# Nanobody substitutions against an actinomycete acylphosphatase

The target was an acylphosphatase from Actinomycetes, an enzyme that hydrolyzes acyl phosphates. Its site comprised an alanine-rich helix face and the neighboring strands.

Target sequence: MGRGATQGPGQGDRPGPRTSAAARVRGRVQGVGFRWWFRSELERRGLTGTATNLADGSVEVTLAGAADAVADLLAALHGPDAPGRVDAVDPLPPPPSER

Starting nanobody: EVQLVESGGGLVQAGGSLRLSCVASGISIDGDRMAWYRQPPGNERDWVATIVVLFELYADSVKGRFTVSRDNAKNTLYLQMNSLEPEDTATYYCWDYEYDIWGQGTLVTVSS

Computed backbone of the complex, before any changes:
């Protein structure tokens, strides 16, 4: 068994729990690398999703995958690593399930 | 001393409702990521719901029937369970991610 090897979601006898979320991110979040950062976080965490600039200056994001990874990235939207200045993260209805 | 104590479990008929409480002491839960898990008899502990920042995340099996919420003034996490089914029978546990602590659990039994 190699060091750091773990079973991920969908491996073994029982798949891990999955979920999805969507949000509107308001603040100084366009033109500051936010969408690139968010997509990089999706990839790093094994999540799928989107990040879209809206005409009012906000960014609409979607994310889906392992429930703990979804929760981690939602928390990170308010954290120090998010580019720019996040003033609010408003929940939106999640996209249709990706199951 | 940091402690989570679940309550509100009991015997209920299918189709009924229960509200579980998880009272924290020794810490403030304001702003914490917290979750409900359940362990059906003879099975592994399953994720039920998570509250993180302003988001409520649910397992597919309970979505639309269960609601997680928090009352910061009472330092309490809730799980409102509606339209209960026999498959919801389990010991329900509260978890605080920030402190990595679990409560002792409260048993919910749903009869036909």
């Amino acid at each position: 068994m190699g060091r750091g090897a773990t079973q991920g979601p969908g491996q073994g006898d029982r798949p891990g729990p999955r979920t999805s979320a969507a949000a509107r991110v308001r603040g100084r979040v366009q033109g500051v690398g936010f969408r690139w950062w968010f997509r990089s976080e999706l990839e790093r965490r094994g999540l799928t999703g989107t990040a879209t600039n809206l005409a009012d200056g906000s960014v609409e994001v979607t994310l889906a995958g392992a429930a703990d990874a979804v929760a981690d990235l939602l928390a990170a939207l308010h954290g120090p690593d998010a580019p720019g200045r996040v003033d609010a993260v408003d929940p939106l209805p999640p996209p249709p399930s990706e199951r | 001393e940091v402690q989570l104590v679940e309550s509100g479990g009991g015997l209920v008929q299918a189709g009924g409702s229960l509200r579980l409480s998880c009272v924290a002491s020794g810490i403030s839960i304001d702003g914490d990521r917290m979750a409900w898990y359940r362990q059906p008899p003879g099975n592994e502990r399953d994720w039920v719901a998570t509250i993180v920042v302003l988001f409520e995340l649910y397992a597919d099996s309970v979505k639309g029937r269960f609601t997680v919420s928090r009352d910061n003034a009472k330092n309490t996490l809730y799980l409102q369970m509606n339209s209960l089914e026999p498959e919801d029978t389990a010991t329900y546990y509260c978890w605080d991610y920030e402190y990595d602590i679990w409560g002792q659990g409260t048993l919910v039994t749903v009869s036909s």

Numbering is sequential along each chain, and all substitutions were in the nanobody. The structures and binding changes described here are computational predictions, not experimental observations.

## Round 1: R33Y

R33, in CDR1, lay against target A71 and D72 and formed a salt bridge with D72. Predicted affinity decreased sharply with tyrosine, and the variant could not be placed reliably on the target. Losing the charge opposite D72 was the likely cause.

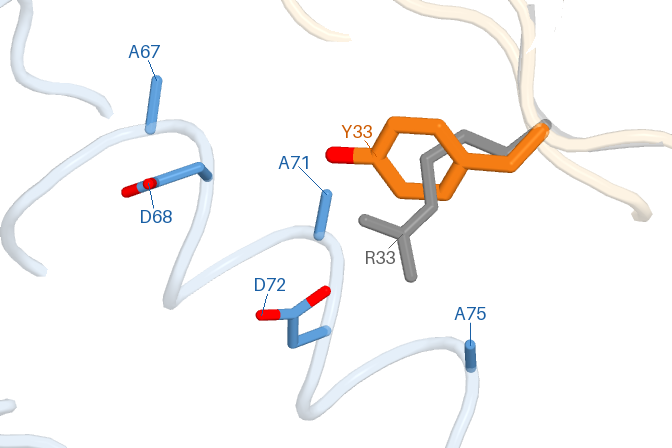
R33Y overlaid on the earlier pose near target A71 and D72, with the old side chain gray, the new one orange and target residues blue. In every panel, a dashed line is a polar contact in that particular model; the text counts only contacts that most of the models share.

## Round 2: F55Y + L57H

In CDR2, F55 contacted target A23, L74, V89 and P91, while L57 contacted target T19, A71 and L74. The pair underperformed badly in silico, leaving no dependable binding mode. Both substitutions brought polar groups to a largely hydrophobic surface, probably a poor match.

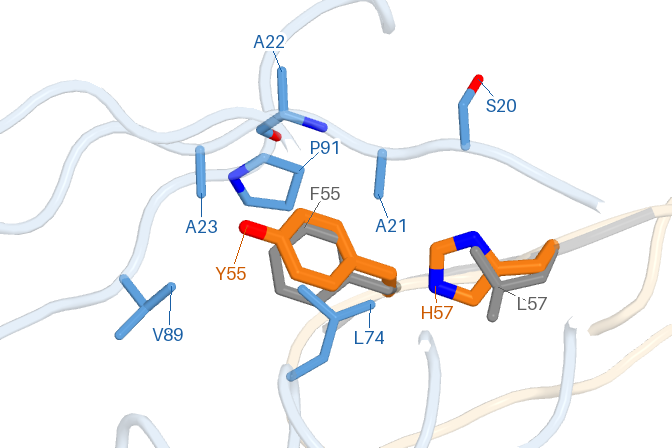
F55Y + L57H overlaid on the earlier pose near target A23, L74, V89 and P91.

## Round 3: R33M + F55E

R33 supplied the salt bridge to target D72, and F55 covered the nonpolar patch around target L74. Replacing both was predicted to destabilize the complex severely, and the pose became uncertain. Methionine cannot form that bridge, and glutamate is costly to bury, so either could have been responsible.

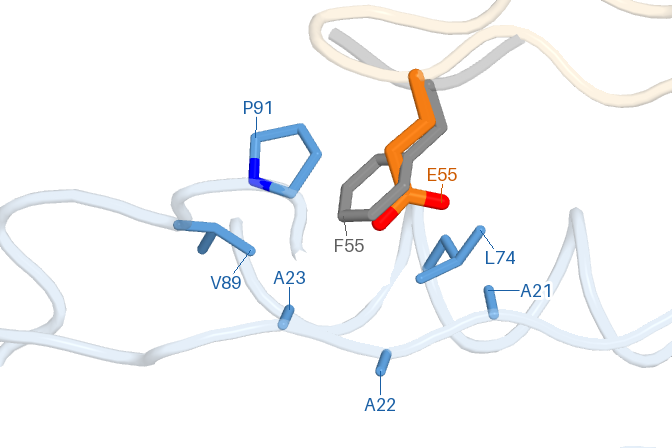
F55E overlaid on the earlier pose near target A23, L74, V89 and P91.

## Round 4: D30E + E98N

Neither D30 in CDR1 nor E98 in CDR3 touched the target consistently. The variant scored about level with the working design and was not kept. The new side chains also stayed clear of the target, which may explain the indifference.

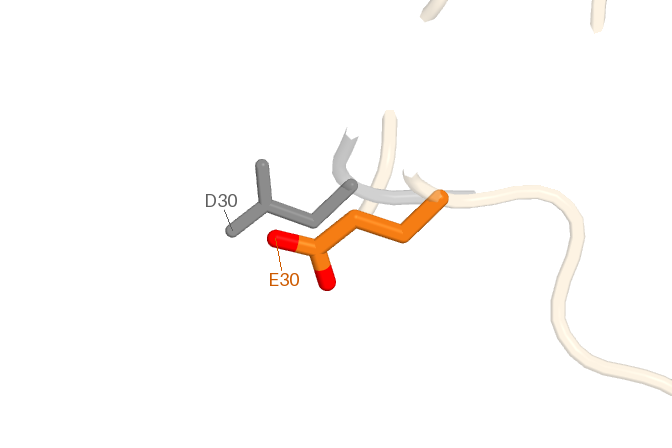
D30E, with no target residue close enough to draw.

## Round 5: F55Y + L57Q

F55 and L57 both rested on target L74, with L57 also reaching T19 and A71. This pair was predicted to diminish binding greatly and gave no trustworthy pose. Glutamine's amide may have suited the surface poorly, but its effect could not be separated from the tyrosine's.

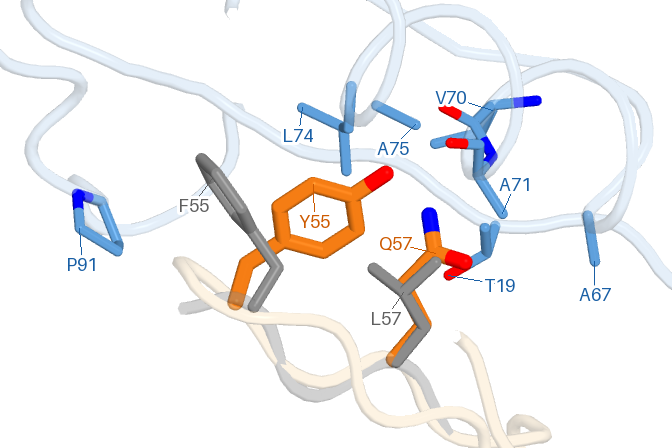
F55Y + L57Q overlaid on the earlier pose near target T19, A71, L74 and P91.

## Round 6: F55Y

This substitution alone added a hydroxyl to the ring lying among target A23, L74, V89 and P91. The variant scored far below the working design, with no reliable placement. The patch probably lacked room or a hydrogen-bond partner for the hydroxyl. F55Y could thus account for rounds 2 and 5 without any contribution from position 57.

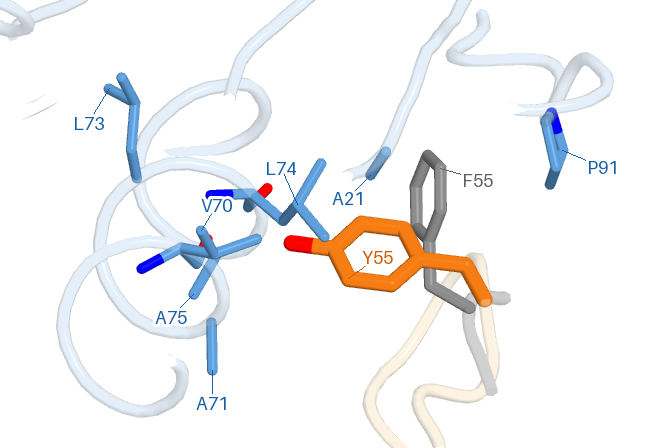
F55Y overlaid on the earlier pose near target A21, L74 and P91.

## Round 7: V53E + F55L

V53 touched target H78, and F55 occupied the adjacent hydrophobic patch. Predicted affinity fell steeply, and no convincing complex emerged. Leucine may have filled the patch less well than a flat ring, though the new charge at 53 could also have hurt.

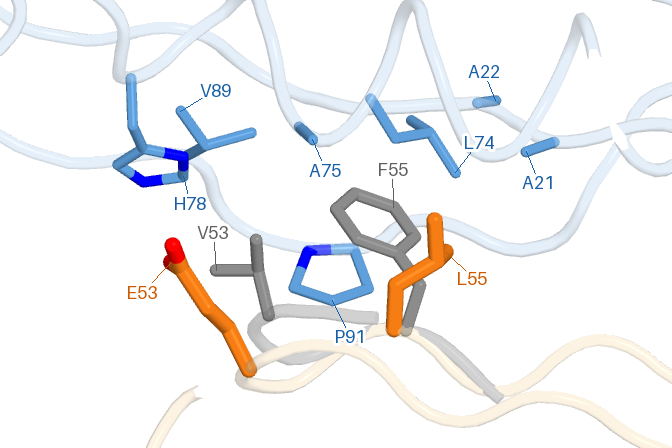
V53E + F55L overlaid on the earlier pose near target L74, H78, V89 and P91.

## Round 8: R33N

Asparagine replaced the arginine that reached past target A71 to D72. The variant underperformed by a wide margin in silico, and its position on the target was unresolved. As with tyrosine, a neutral side chain apparently could not stand in for the salt bridge.

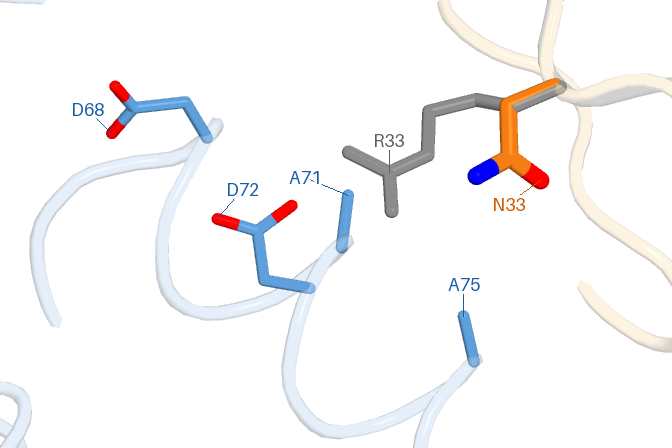
R33N overlaid on the earlier pose near target D68, A71 and D72.

## Round 9: E56V

E56 sat between F55 and L57 but made no persistent target contact. Valine was predicted to boost binding, and the variant became the working design. V56 made no lasting contact either, so the contacts did not explain the gain. Valine's preference for an extended backbone may have steadied CDR2.

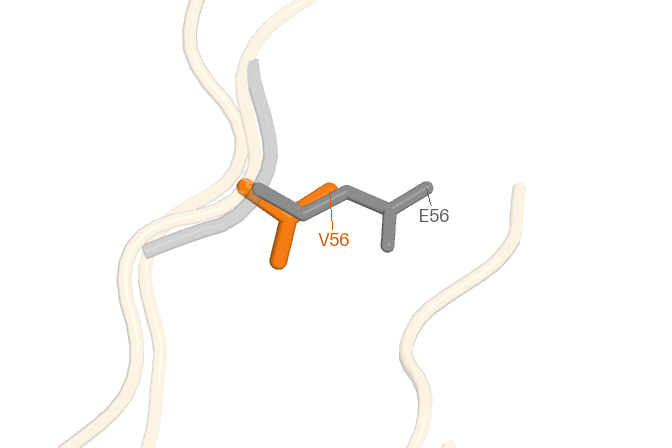
E56V, with the old binder overlaid on the new pose and no target residue close enough to draw.

## Round 10: V52P + Y58F

V52 rested on target A71 and A75, whereas Y58 only grazed target T19. The pair scored far below the working design and could not be positioned with confidence. Proline may have distorted the CDR2 backbone, although neither substitution was tested alone.

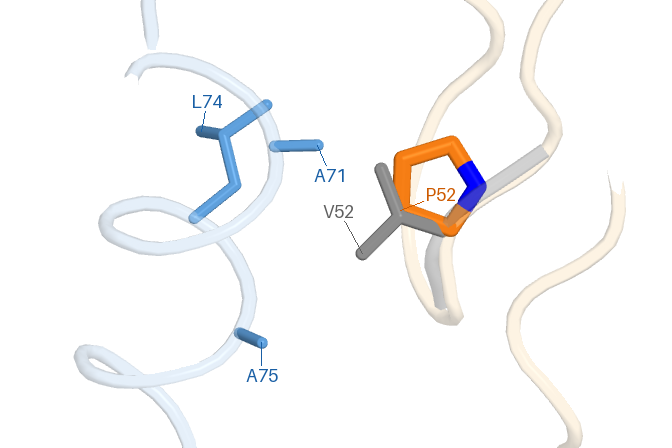
V52P overlaid on the earlier pose near target A71, L74 and A75.

## Round 11: R33Y + Y58L

R33 held the salt bridge to target D72, and Y58 brushed target T19. The combination was predicted to destabilize the complex substantially. In a shifted pose, Y33 touched A71 and hydrogen-bonded to D72, while L58 still brushed T19. Nanobody W95 gained target P9, but L57 lost T19. A hydrogen bond seemed a poor replacement for the charge pair.

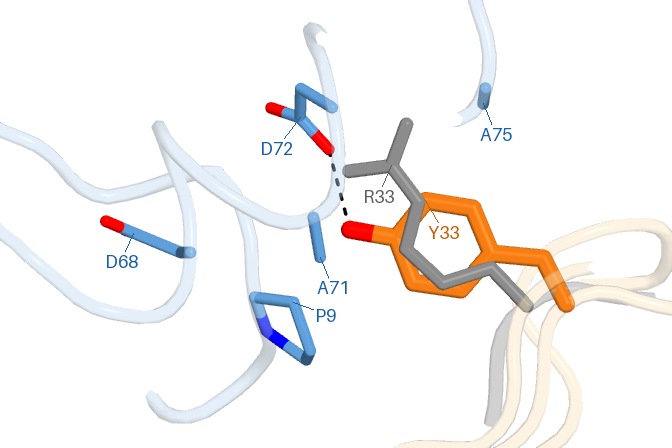
R33Y near target A71 and D72, with P9 also drawn.

## Round 12: L54W

L54 leaned on target P91. With tryptophan there, predicted affinity decreased markedly. W54 contacted target H78 and V89 instead of P91, and the pose moved, suggesting that the bulky indole did not fit where leucine had.

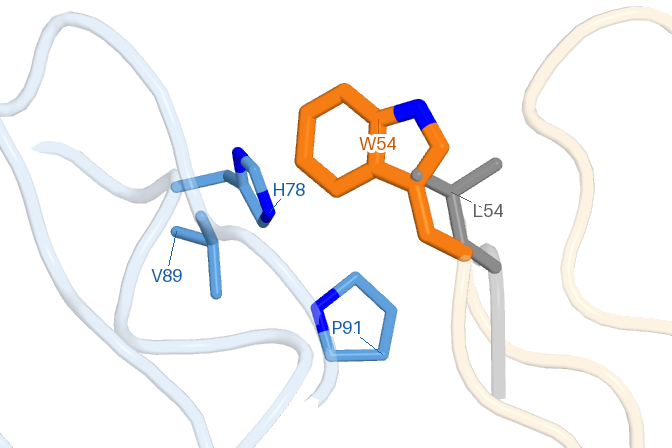
L54W near target H78, V89 and P91.

## Round 13: Y97H + E98D

In CDR3, Y97 made marginal contact with target D72, and E98 had no stable contact. The pair outperformed the working design in silico and was carried forward alongside E56V. Neither new residue engaged the target steadily, and R33 lost its close packing against D72 while retaining the salt bridge. These contacts offered no clear explanation.

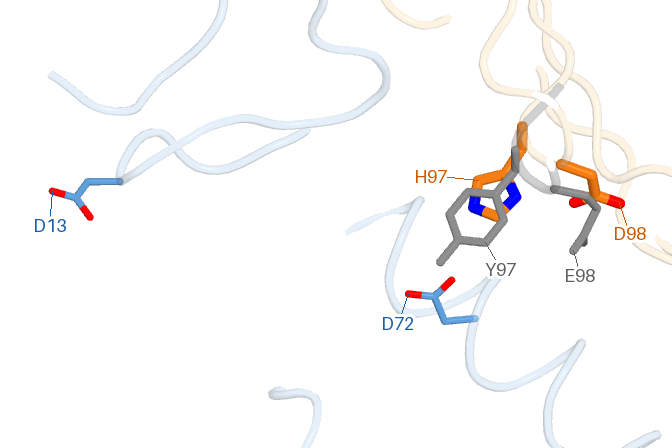
Y97H + E98D near target D13 and D72.

## Round 14: R33K + L57M

R33 touched target A71 and paired with D72, while L57 now contacted target T19, V70, A71 and L74. These conservative substitutions were predicted to diminish binding heavily, and the pose was no longer well defined. Lysine may have lacked arginine's reach, or flexible methionine may have fitted less snugly than leucine.

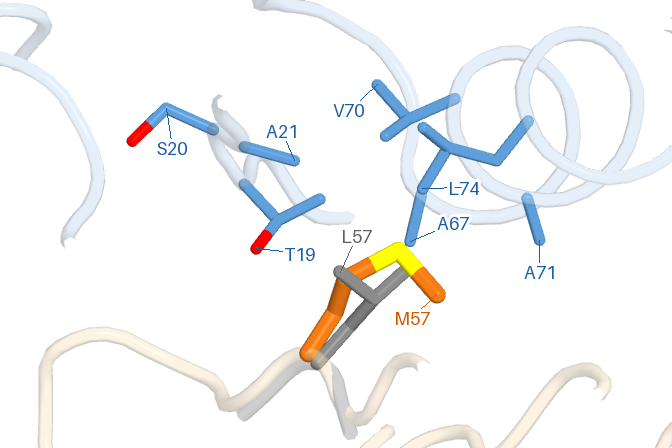
L57M near target T19, V70, A71 and L74.

## Round 15: V53G + D100N

V53 contacted target H78, while D100 in CDR3 had no regular target partner. Predicted affinity increased, and both substitutions joined the working design. Neither new residue held a steady contact, but the pose shifted and R33 regained its packing against target D72. Glycine may have let CDR2 settle differently, though the credit could not be divided.

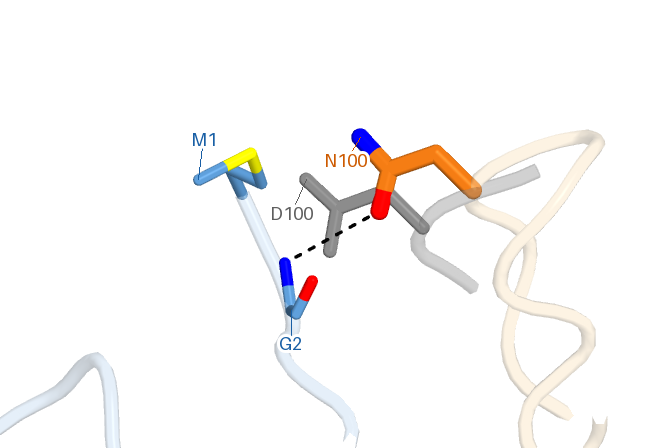
D100N near target M1 and G2.

## Round 16: T50R + L54I

T50 lightly touched target A71, and L54 lay against target P91. The variant scored far below the working design, with no credible pose. Arginine may have crowded the helix face, or isoleucine's branching may have disturbed the fit against P91.

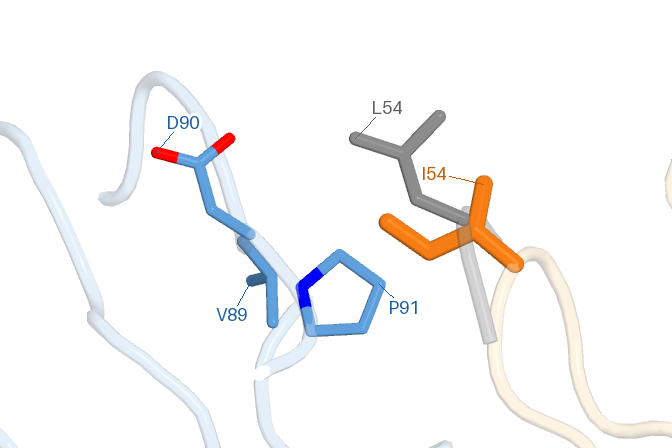
L54I overlaid on the earlier pose near target V89, D90 and P91.

## The final design

The best design came from round 15 and carried V53G + E56V + Y97H + E98D + D100N. It scored far above the starting nanobody, with a confidently modelled interface.

Final sequence: EVQLVESGGGLVQAGGSLRLSCVASGISIDGDRMAWYRQPPGNERDWVATIVGLFVLYADSVKGRFTVSRDNAKNTLYLQMNSLEPEDTATYYCWDHDYNIWGQGTLVTVSS

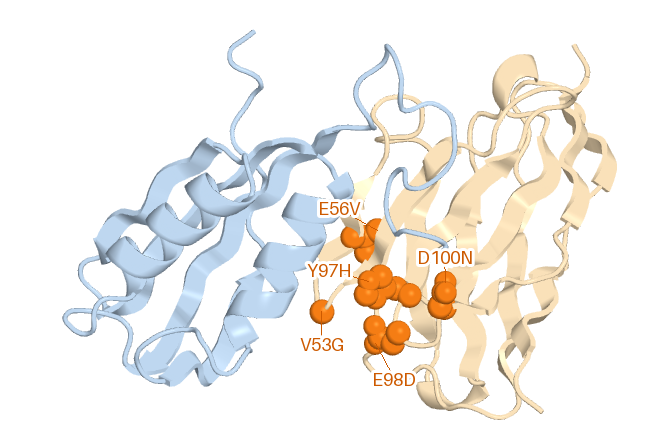
The final complex, with the target pale blue, the binder pale orange and side chains that differ from the start as orange spheres.

## What this target wants from a binder

The predictions favored a hydrophobic CDR2 surface beside a salt bridge. Nanobody R33 paired with target D72, and F55 covered target A23, L74, V89 and P91. Compact aliphatic side chains surrounded it: V52 on target A71 and A75, L54 on P91, and L57 on T19, V70, A71 and L74. The evidence was firmest for R33, F55 and L54, since 52 and 57 were changed only in pairs. Framework tryptophans, never varied, completed the interface, with W47 on target P17, T19 and A67, and W102 on G2.

The predictions argued against neutral residues at 33, a hydroxyl or charge at 55, and extra bulk at 54. Proline at 52 and arginine at 50 were also suspect. Gains came instead from substitutions at peripheral positions (53, 56, 97, 98 and 100), mostly in pairs, whose new residues made no steady target contact. The favored approach was to preserve the core and vary its edges.